An arginine stood on the target strand against which the starting binder lay, its side chain within reach of the binder's loops and its backbone available for hydrogen bonding. The target was a bacterial thioesterase domain-containing protein, and the binder a miniprotein of 66 residues.

Target sequence: MKRSPKTRFKKNDIDKQEYNDSIEAHHEYFVRIYYEDTDSAGIVYYANYLKFVERARTEMMRSLKLTHSELRKKYNIFFAVRNCSIDYLSPAKIDDGLLIRSWVKRILGASLLIDHKIFLEDKCLVNVSLRLAVMNINRKPVRLPDNLRKLFLDLNA

Starting binder sequence: GLSPEKQKQYRDAAKKILDKDEYFPGEKPELALLEADEKGNLKSLEIRNVSPEQLQKVLDALKALQ

Backbone model:
């Protein structure tokens, strides 16, 4: 049985990914606001935007055939939010129809930078910028598998 | 923006929740930015090394202060 030497990270795994807010989103997800989403002031709870964004991100991954269970079973990884930056520009309220637009902004060796923008018609209500760490079950960073890196790069092709 | 006293109150409430646990081993949670208007409406937040549960609790605590 051959034993391979440990492989060093390739520099190109850290290469920058082109990103432009005017570029068509990699995925769009629709959310209707119900009373359950709002507080007593009639606006959406701040935390609920992150739930909407998490669903949008999950559906983007599903469209790439990368369910949470597939990532765990096939690759022994999961994504965790290492950094979250949120700008609350304007509130959403009952009956609003929101469009969540998502981009994979940058692909790094062990993380992804993802932007989400939440729109009511043409008005941006919330910006979310995330750094997702690629983690193993021991919560240690691991390199993004090469075939997943290719899938994400193809979104920007 | 928030008065200095209210800004401290918001940051202290968030820090109390973040200091209870390390979700990423060896990496402390960090509140890098918290901005709100004079009515206490959250305008922006930047937070690092947190679980979704910690983030949810922070946002709930800030809302309760409003």
């Amino acid at each position: 049985m051959k034993r391979s030497p440990k492989t060093r990270f390739k520099k190109n795994d850290i290469d920058k990914q082109e990103y432009n807010d005017s570029i068509e989103a990699h995925h769009e997800y629709f959310v209707r606001i119900y009373y359950e989403d709002t507080d007593s002031a009639g606006i959406v709870y701040y935390a609920n935007y992150l739930k909407f964004v998490e669903r949008a991100r999950t559906e983007m991954m599903r469209s790439l055939k990368l369910t949470h269970s597939e990532l765990r079973k096939k690759y022994n990884i999961f994504f965790a939010v290492r950094n979250c930056s949120i700008d609350y520009l304007s509130p959403a309220k009952i009956d609003d129809g929101l469009l969540i637009r998502s981009w994979v902004k940058r692909i790094l060796g062990a993380s992804l930078l993802i932007d989400h923008k939440i729109f009511l018609e043409d008005k941006c209500l919330v910006n979310v910028s995330l750094r997702l760490a690629v983690m193993n079950i021991n919560r240690k960073p691991v390199r993004l598998p090469d075939n997943l890196r290719k899938l994400f790069l193809d979104l920007n092709a | 923006g928030l008065s200095p006293e209210k800004q401290k109150q918001y940051r202290d409430a968030a820090k109390k929740i973040l200091d209870k646990d390390e979700y990423f081993p060896g990496e402390k949670p960090e509140l890098a930015l918290l901005e709100a208007d004079e009515k206490g409406n959250l305008k922006s937040l930047e937070i690092r090394n947190v679980s979704p549960e910690q983030l949810q609790k922070v946002l709930d605590a800030l809302k309760a202060l409003q």

All structures and outcomes here were computed, and no measurement of affinity supports them. In the starting model, the binder's second strand paired with the target backbone from that arginine, R82, to Y88. Its second helix rested on target Y46, A47 and L50, while the loop carrying binder Y23 and F24 reached target M135 and R139. Each mutant was made from the running best and compared with it.

The first mutant combined two substitutions, N to S at position 49 and L to D at position 59. Binder N49 had made backbone and side-chain hydrogen bonds with target R82, and L59 had rested against target Y46 and A47. The pair came out far behind in the prediction. The binder shifted, S49 bonded to the backbones of target V81 and R82, and D59 kept Y46 but lost A47. A carboxylate on a nonpolar patch was a plausible cause, although this mutant alone could not separate the two substitutions.

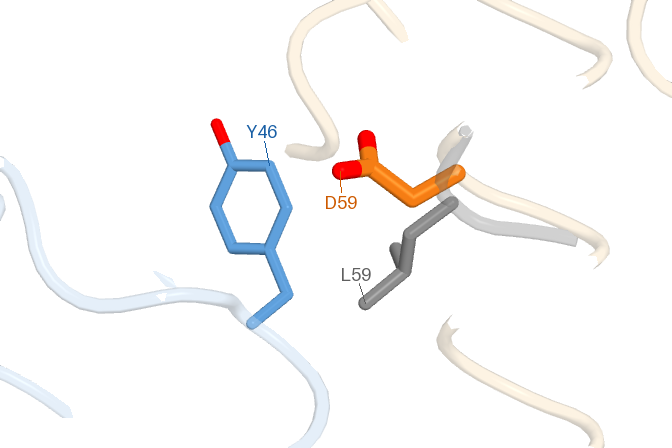
L to D at position 59 beside target Y46, with the old binder overlaid on the new pose, the old side chain gray, the new one orange and target residues blue. Dashes in these pictures mark polar contacts in a single prediction; a bond that most other predictions lack is treated as absent in the text.

Q to I at position 66 replaced the binder's terminal residue, which had only grazed target Y46. The prediction was essentially unchanged. Isoleucine did settle against the tyrosine, but a contact at a flexible chain end was probably worth little.

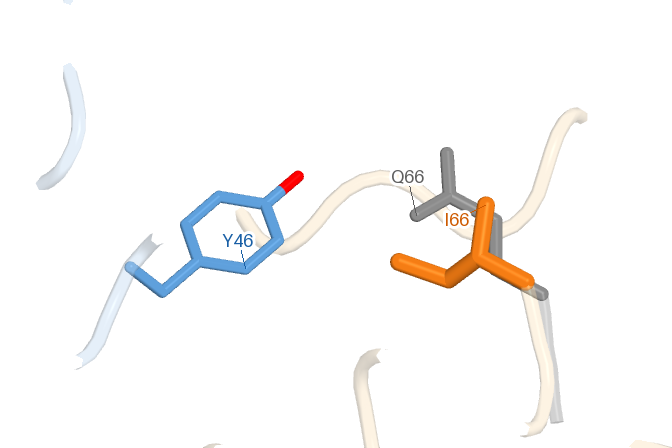
Q to I at position 66, with target Y46.

N to S at position 49 was then tried alone, altering the residue hydrogen-bonded to target R82. It scored level with the running best. Serine kept the backbone pairing and gave up the side-chain bond, which therefore seemed dispensable. By inference, the aspartate at position 59 was the main liability in the first mutant.

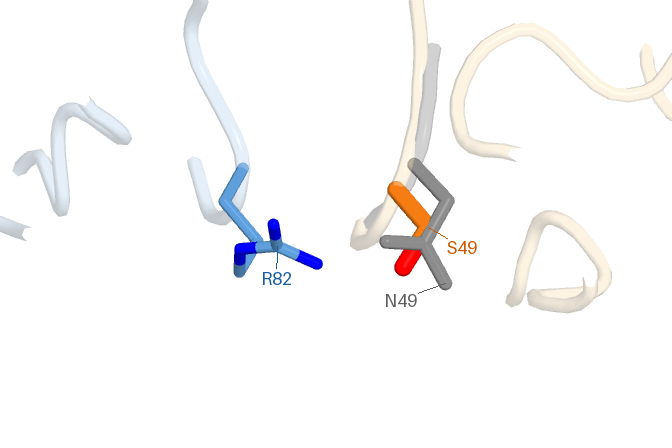
N to S at position 49, with target R82.

Binder K43 paired with target Y88 through its backbone. K to F at position 43 was expected neither to help nor to hurt. The pairing persisted, as might be anticipated for a bond between main-chain atoms, and the ring found no new contact.

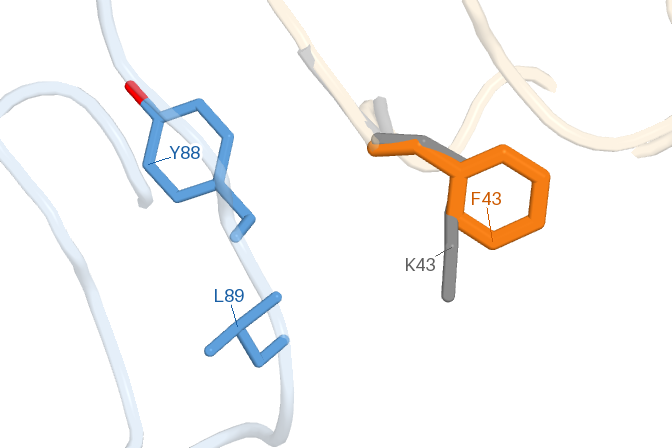
K to F at position 43, near target Y88 and L89.

Farther along the strand, R to F at position 48 exchanged a side chain that lay against target N83. This mutant finished about even. Phenylalanine lay against N83 too, suggesting that the contact did not require a positive charge.

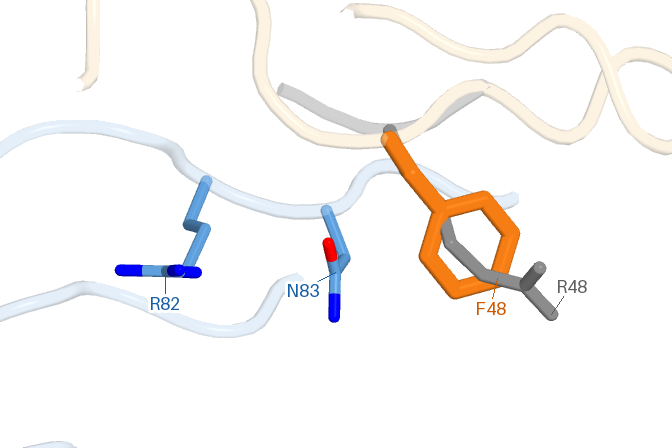
R to F at position 48, near target R82 and N83.

L to E at position 45 altered the middle of the binder strand, where the leucine's backbone bonded to target I86. The mutant scored far below the running best, and no reliable binding arrangement emerged. The backbone bond alone could not explain this. The leucine may have faced a nonpolar environment in which a charge was costly.

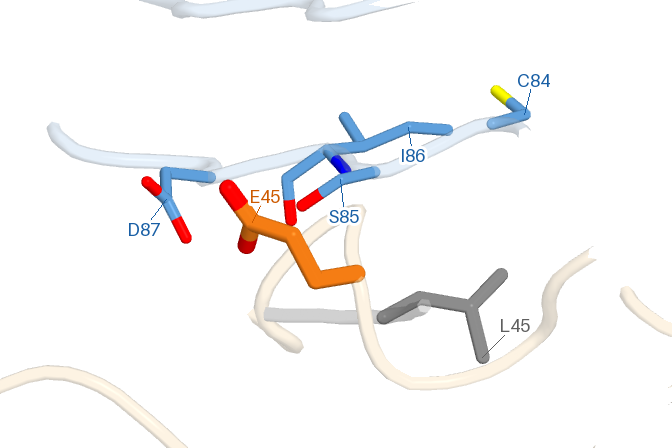
L to E at position 45, overlaid on the earlier pose, with target C84, S85, I86 and D87.

Binder D21 sat in a loop with no lasting target contact. D to E at position 21 made no appreciable difference to the prediction. Glutamate preserved the charge and likewise stayed clear of the target.

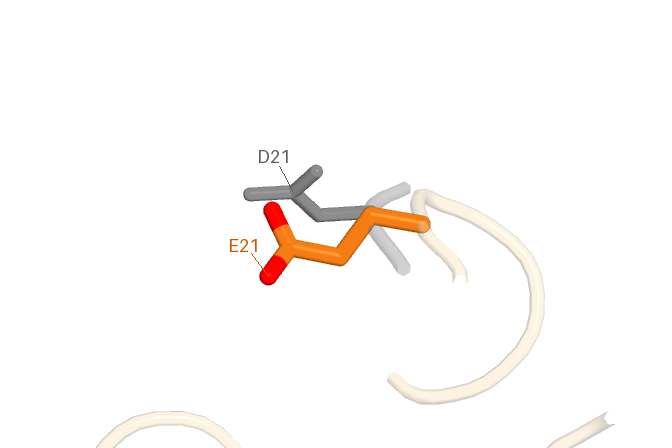
D to E at position 21, with no target residue near enough to draw.

E to G at position 27 removed the binder carboxylate that formed a salt bridge with target R82. The mutant held level with the running best. Glycine scarcely reached the arginine, and binder P25 lost contact with target R139. Exposed salt bridges compete with water, which may be why this one counted for so little.

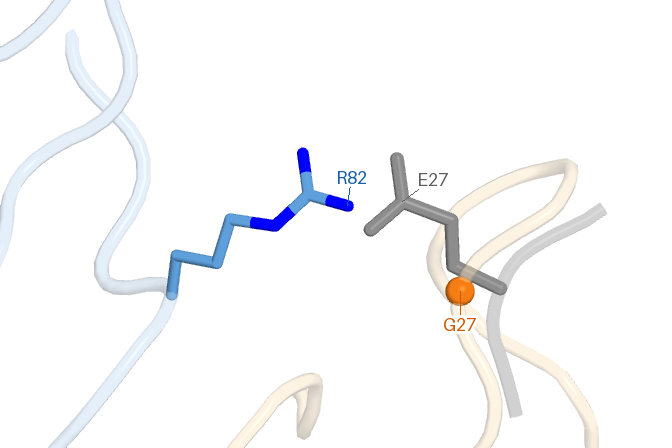
E to G at position 27, with target R82.

Another loop residue without a steady target contact was replaced by G to I at position 40. This substitution was expected to hurt. Isoleucine did not engage the target either, but binder E46 and R48 lost their contacts with target S85 and N83, while binder Q66 gained one with target Y46. Glycine permits backbone angles that a branched residue resists, so strain in the loop may have disturbed the following strand.

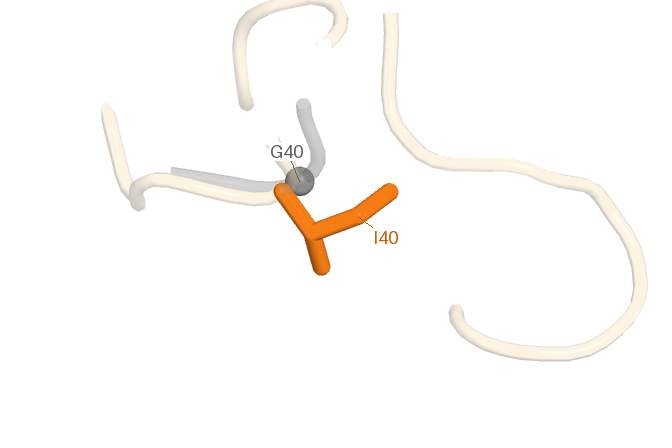
G to I at position 40, with no target residue near enough to draw.

Two strand substitutions came together next, L to S at position 45 and R to S at position 48. The old residues had paired with target I86 and leaned on target N83, respectively. The mutant fell far behind in the prediction and could not be placed on the target with confidence. The earlier results made loss of the leucine the likelier cause, but did not clear the serine at position 48.

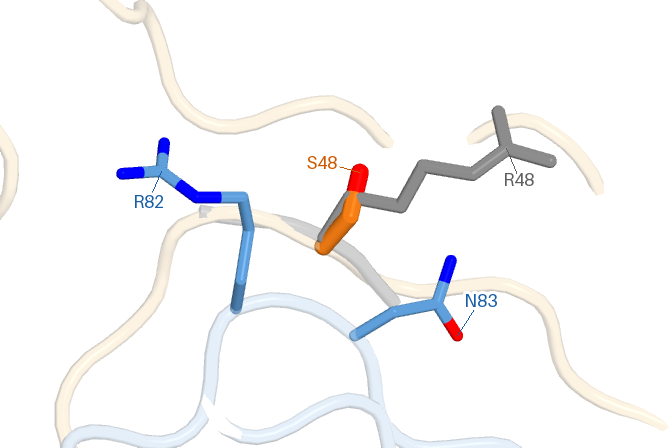
R to S at position 48, overlaid on the earlier pose, with target R82 and N83.

L to G at position 45 removed the side chain from the residue paired with target I86. This was expected to hurt severely, and the model again settled on no dependable pose. Since glycine carried no charge, the leucine's nonpolar bulk or its support for the strand conformation probably mattered in its own right.

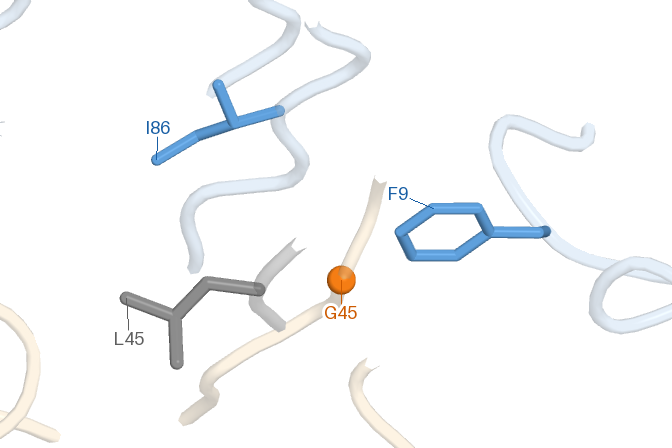
L to G at position 45, with target F9 and I86.

L to Y at position 45 was combined with R to D at position 48, changing the binder's partners for target I86 and N83. Together they scored far below the running best, leaving the binder's placement uncertain. Tyrosine may have been too large or too polar for the leucine's space, though the charge reversal at position 48 could also have contributed.

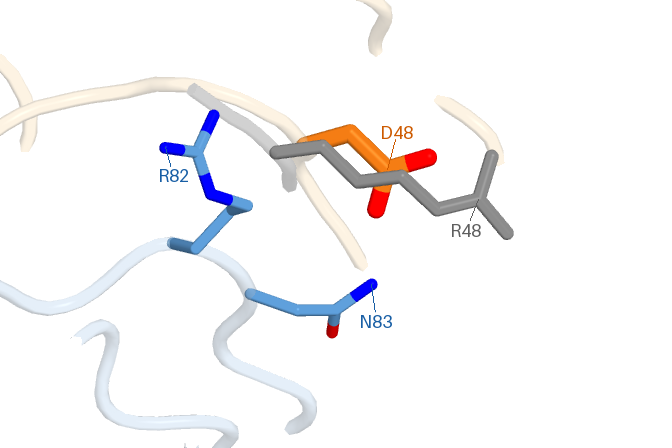
R to D at position 48, overlaid on the earlier pose, with target R82 and N83.

L to D at position 45 put a short acidic side chain on the residue bonded to target I86. In the prediction it trailed by a wide margin, with no credible pose. All the mutants at this position were consistent with a need for a medium-sized aliphatic side chain to hold the strand in place.

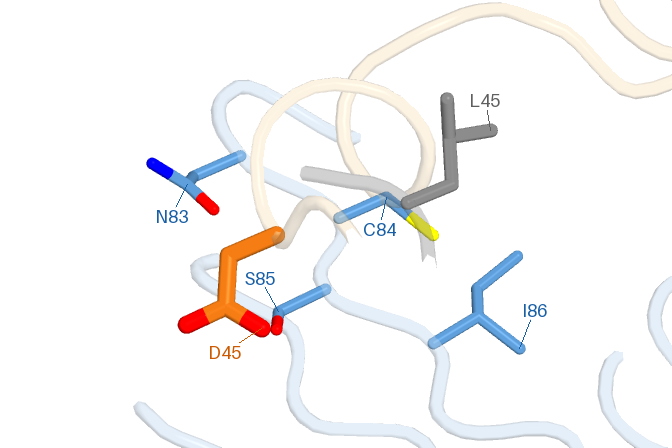
L to D at position 45, overlaid on the earlier pose, with target N83, C84, S85 and I86.

Binder F24 covered target A80, V81, R82 and M135. F to S at position 24 left the predicted standing about where it was. Serine only brushed R82, and the neighboring Y23 and P25 stopped leaning on target R139. However, binder N49 and V50 gained backbone hydrogen bonds to target N83 and R82, which may have offset the loss.

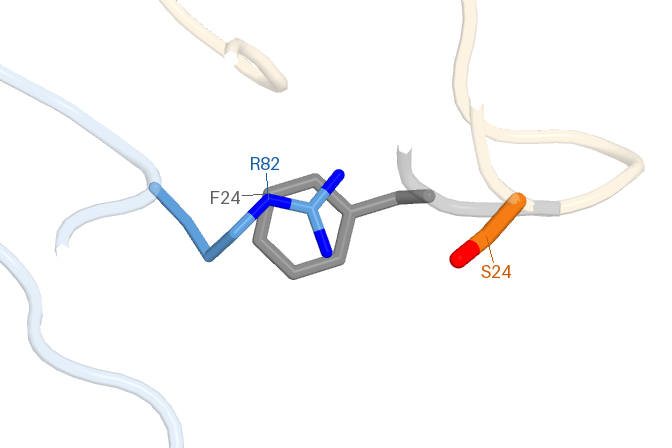
F to S at position 24, with the old binder overlaid on the new pose and target R82 drawn.

On the second helix, L to F at position 55 enlarged a binder side chain that touched target L50 and C84. The mutant came out far ahead in the prediction and became the running best. Phenylalanine kept both contacts and reached target I86 as well. Binder N49 and V50 gained backbone bonds to the target strand and Y23 bonded to target R139, although F24 lost most of its contacts. The ring probably filled the nonpolar space between the target's helix and strand more completely.

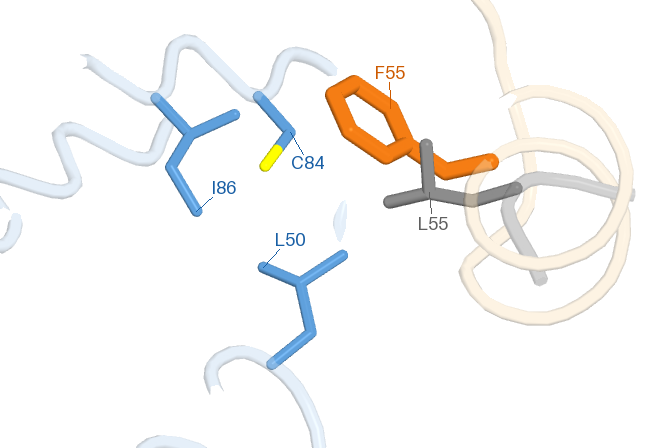
L to F at position 55, with target L50, C84 and I86.

With F55 in place, L to K at position 33 changed a residue on the binder's first strand that had no steady target contact. It scored above the running best and was carried forward. Lysine made no regular contact either, so the interface did not account for the gain. A charged residue may simply have suited the binder's own surface better.

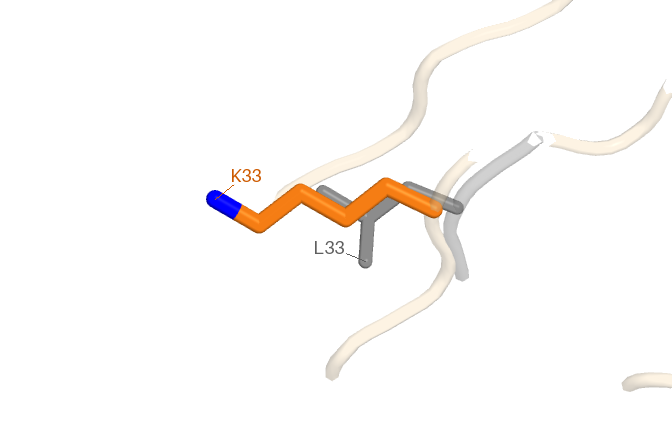
L to K at position 33, with no target residue near enough to draw.

The next mutant joined Y to F at position 10 with K to A at position 63. Binder Y10, on the first helix, had no persistent target contact, whereas K63 formed a salt bridge with target D39 and lay against target Y45. The combination was expected to help, and both substitutions entered the running best. F10 remained away from the target, and A63 only skimmed target Y45 and A47. Elsewhere, binder Y23 met target M135 and bonded to the backbone of R139, and binder F24 reached target A133, while a few other contacts lapsed. Neither substitution could be credited alone, but the salt bridge was apparently expendable.

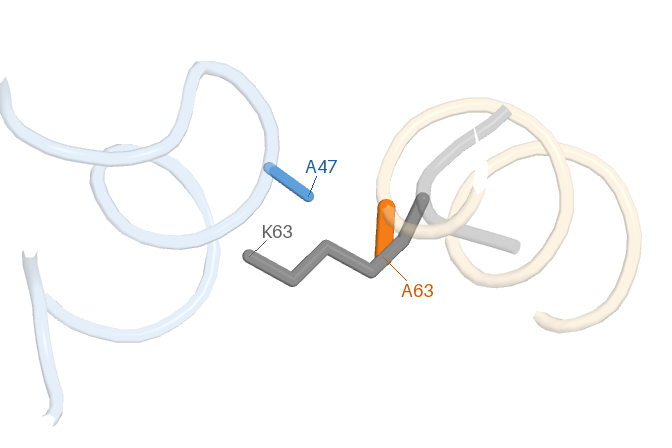
K to A at position 63, with the old binder overlaid on the new pose and target A47 drawn.

Binder I47 paired with the backbone of target C84. I to L at position 47 came out behind in the prediction. The pairing survived, but the binder shifted: it gained hydrogen bonds through S44 and lost the newly acquired contacts of Y23 and F24. Isoleucine branches close to the backbone and favors strands, so its isomer may have seated this segment less well.

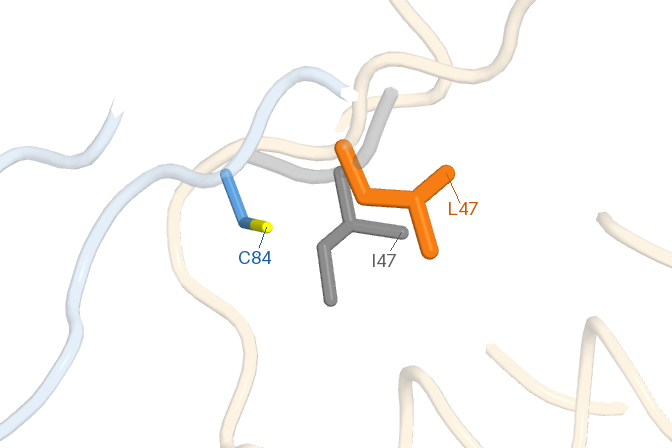
I to L at position 47, with target C84.

The best design overall thus carried four substitutions: Y to F at position 10, L to K at position 33, L to F at position 55 and K to A at position 63. It scored far above the starting design, with a confidently predicted interface.

Final binder sequence: GLSPEKQKQFRDAAKKILDKDEYFPGEKPELAKLEADEKGNLKSLEIRNVSPEQFQKVLDALAALQ

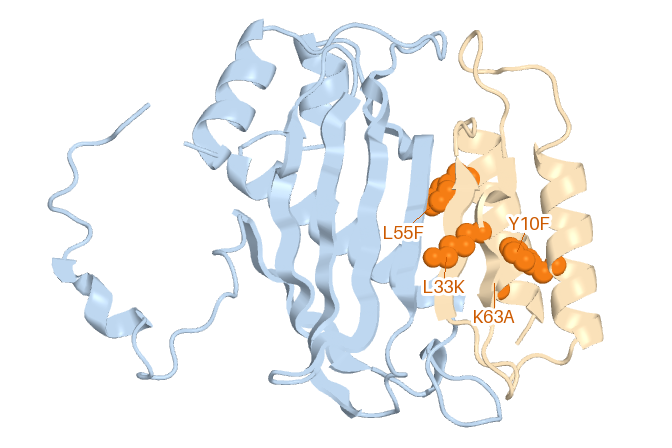
The final complex, with the target pale blue, the binder pale orange and the side chains that differ from the start as orange spheres.

For this target, the predictions favored a binder strand paired with the backbone from R82 to Y88, with leucine at binder position 45 and isoleucine at 47. Beside it, they favored a nonpolar helix face. Phenylalanine at binder position 55 gave the largest gain and, in the final model, lay against target V81 and C84, while binder L59 covered target A47 and L50. Binder L42 and L62 also rested on target Y46. Binder Y23 and F24 reached target M135, A133 and P141, though the F24 ring had been dispensable in the starting design.

Binder positions 43, 48, 49 and 66 each tolerated a different side chain, and the salt bridges to target R82 and D39 did not appear necessary. The predictions argued against charged residues or glycine at binder position 45, a branched residue in place of G40, leucine at position 47 and, by inference, an acid at position 59. Backbone pairing, supported by well-fitted nonpolar side chains, appeared to carry the interface.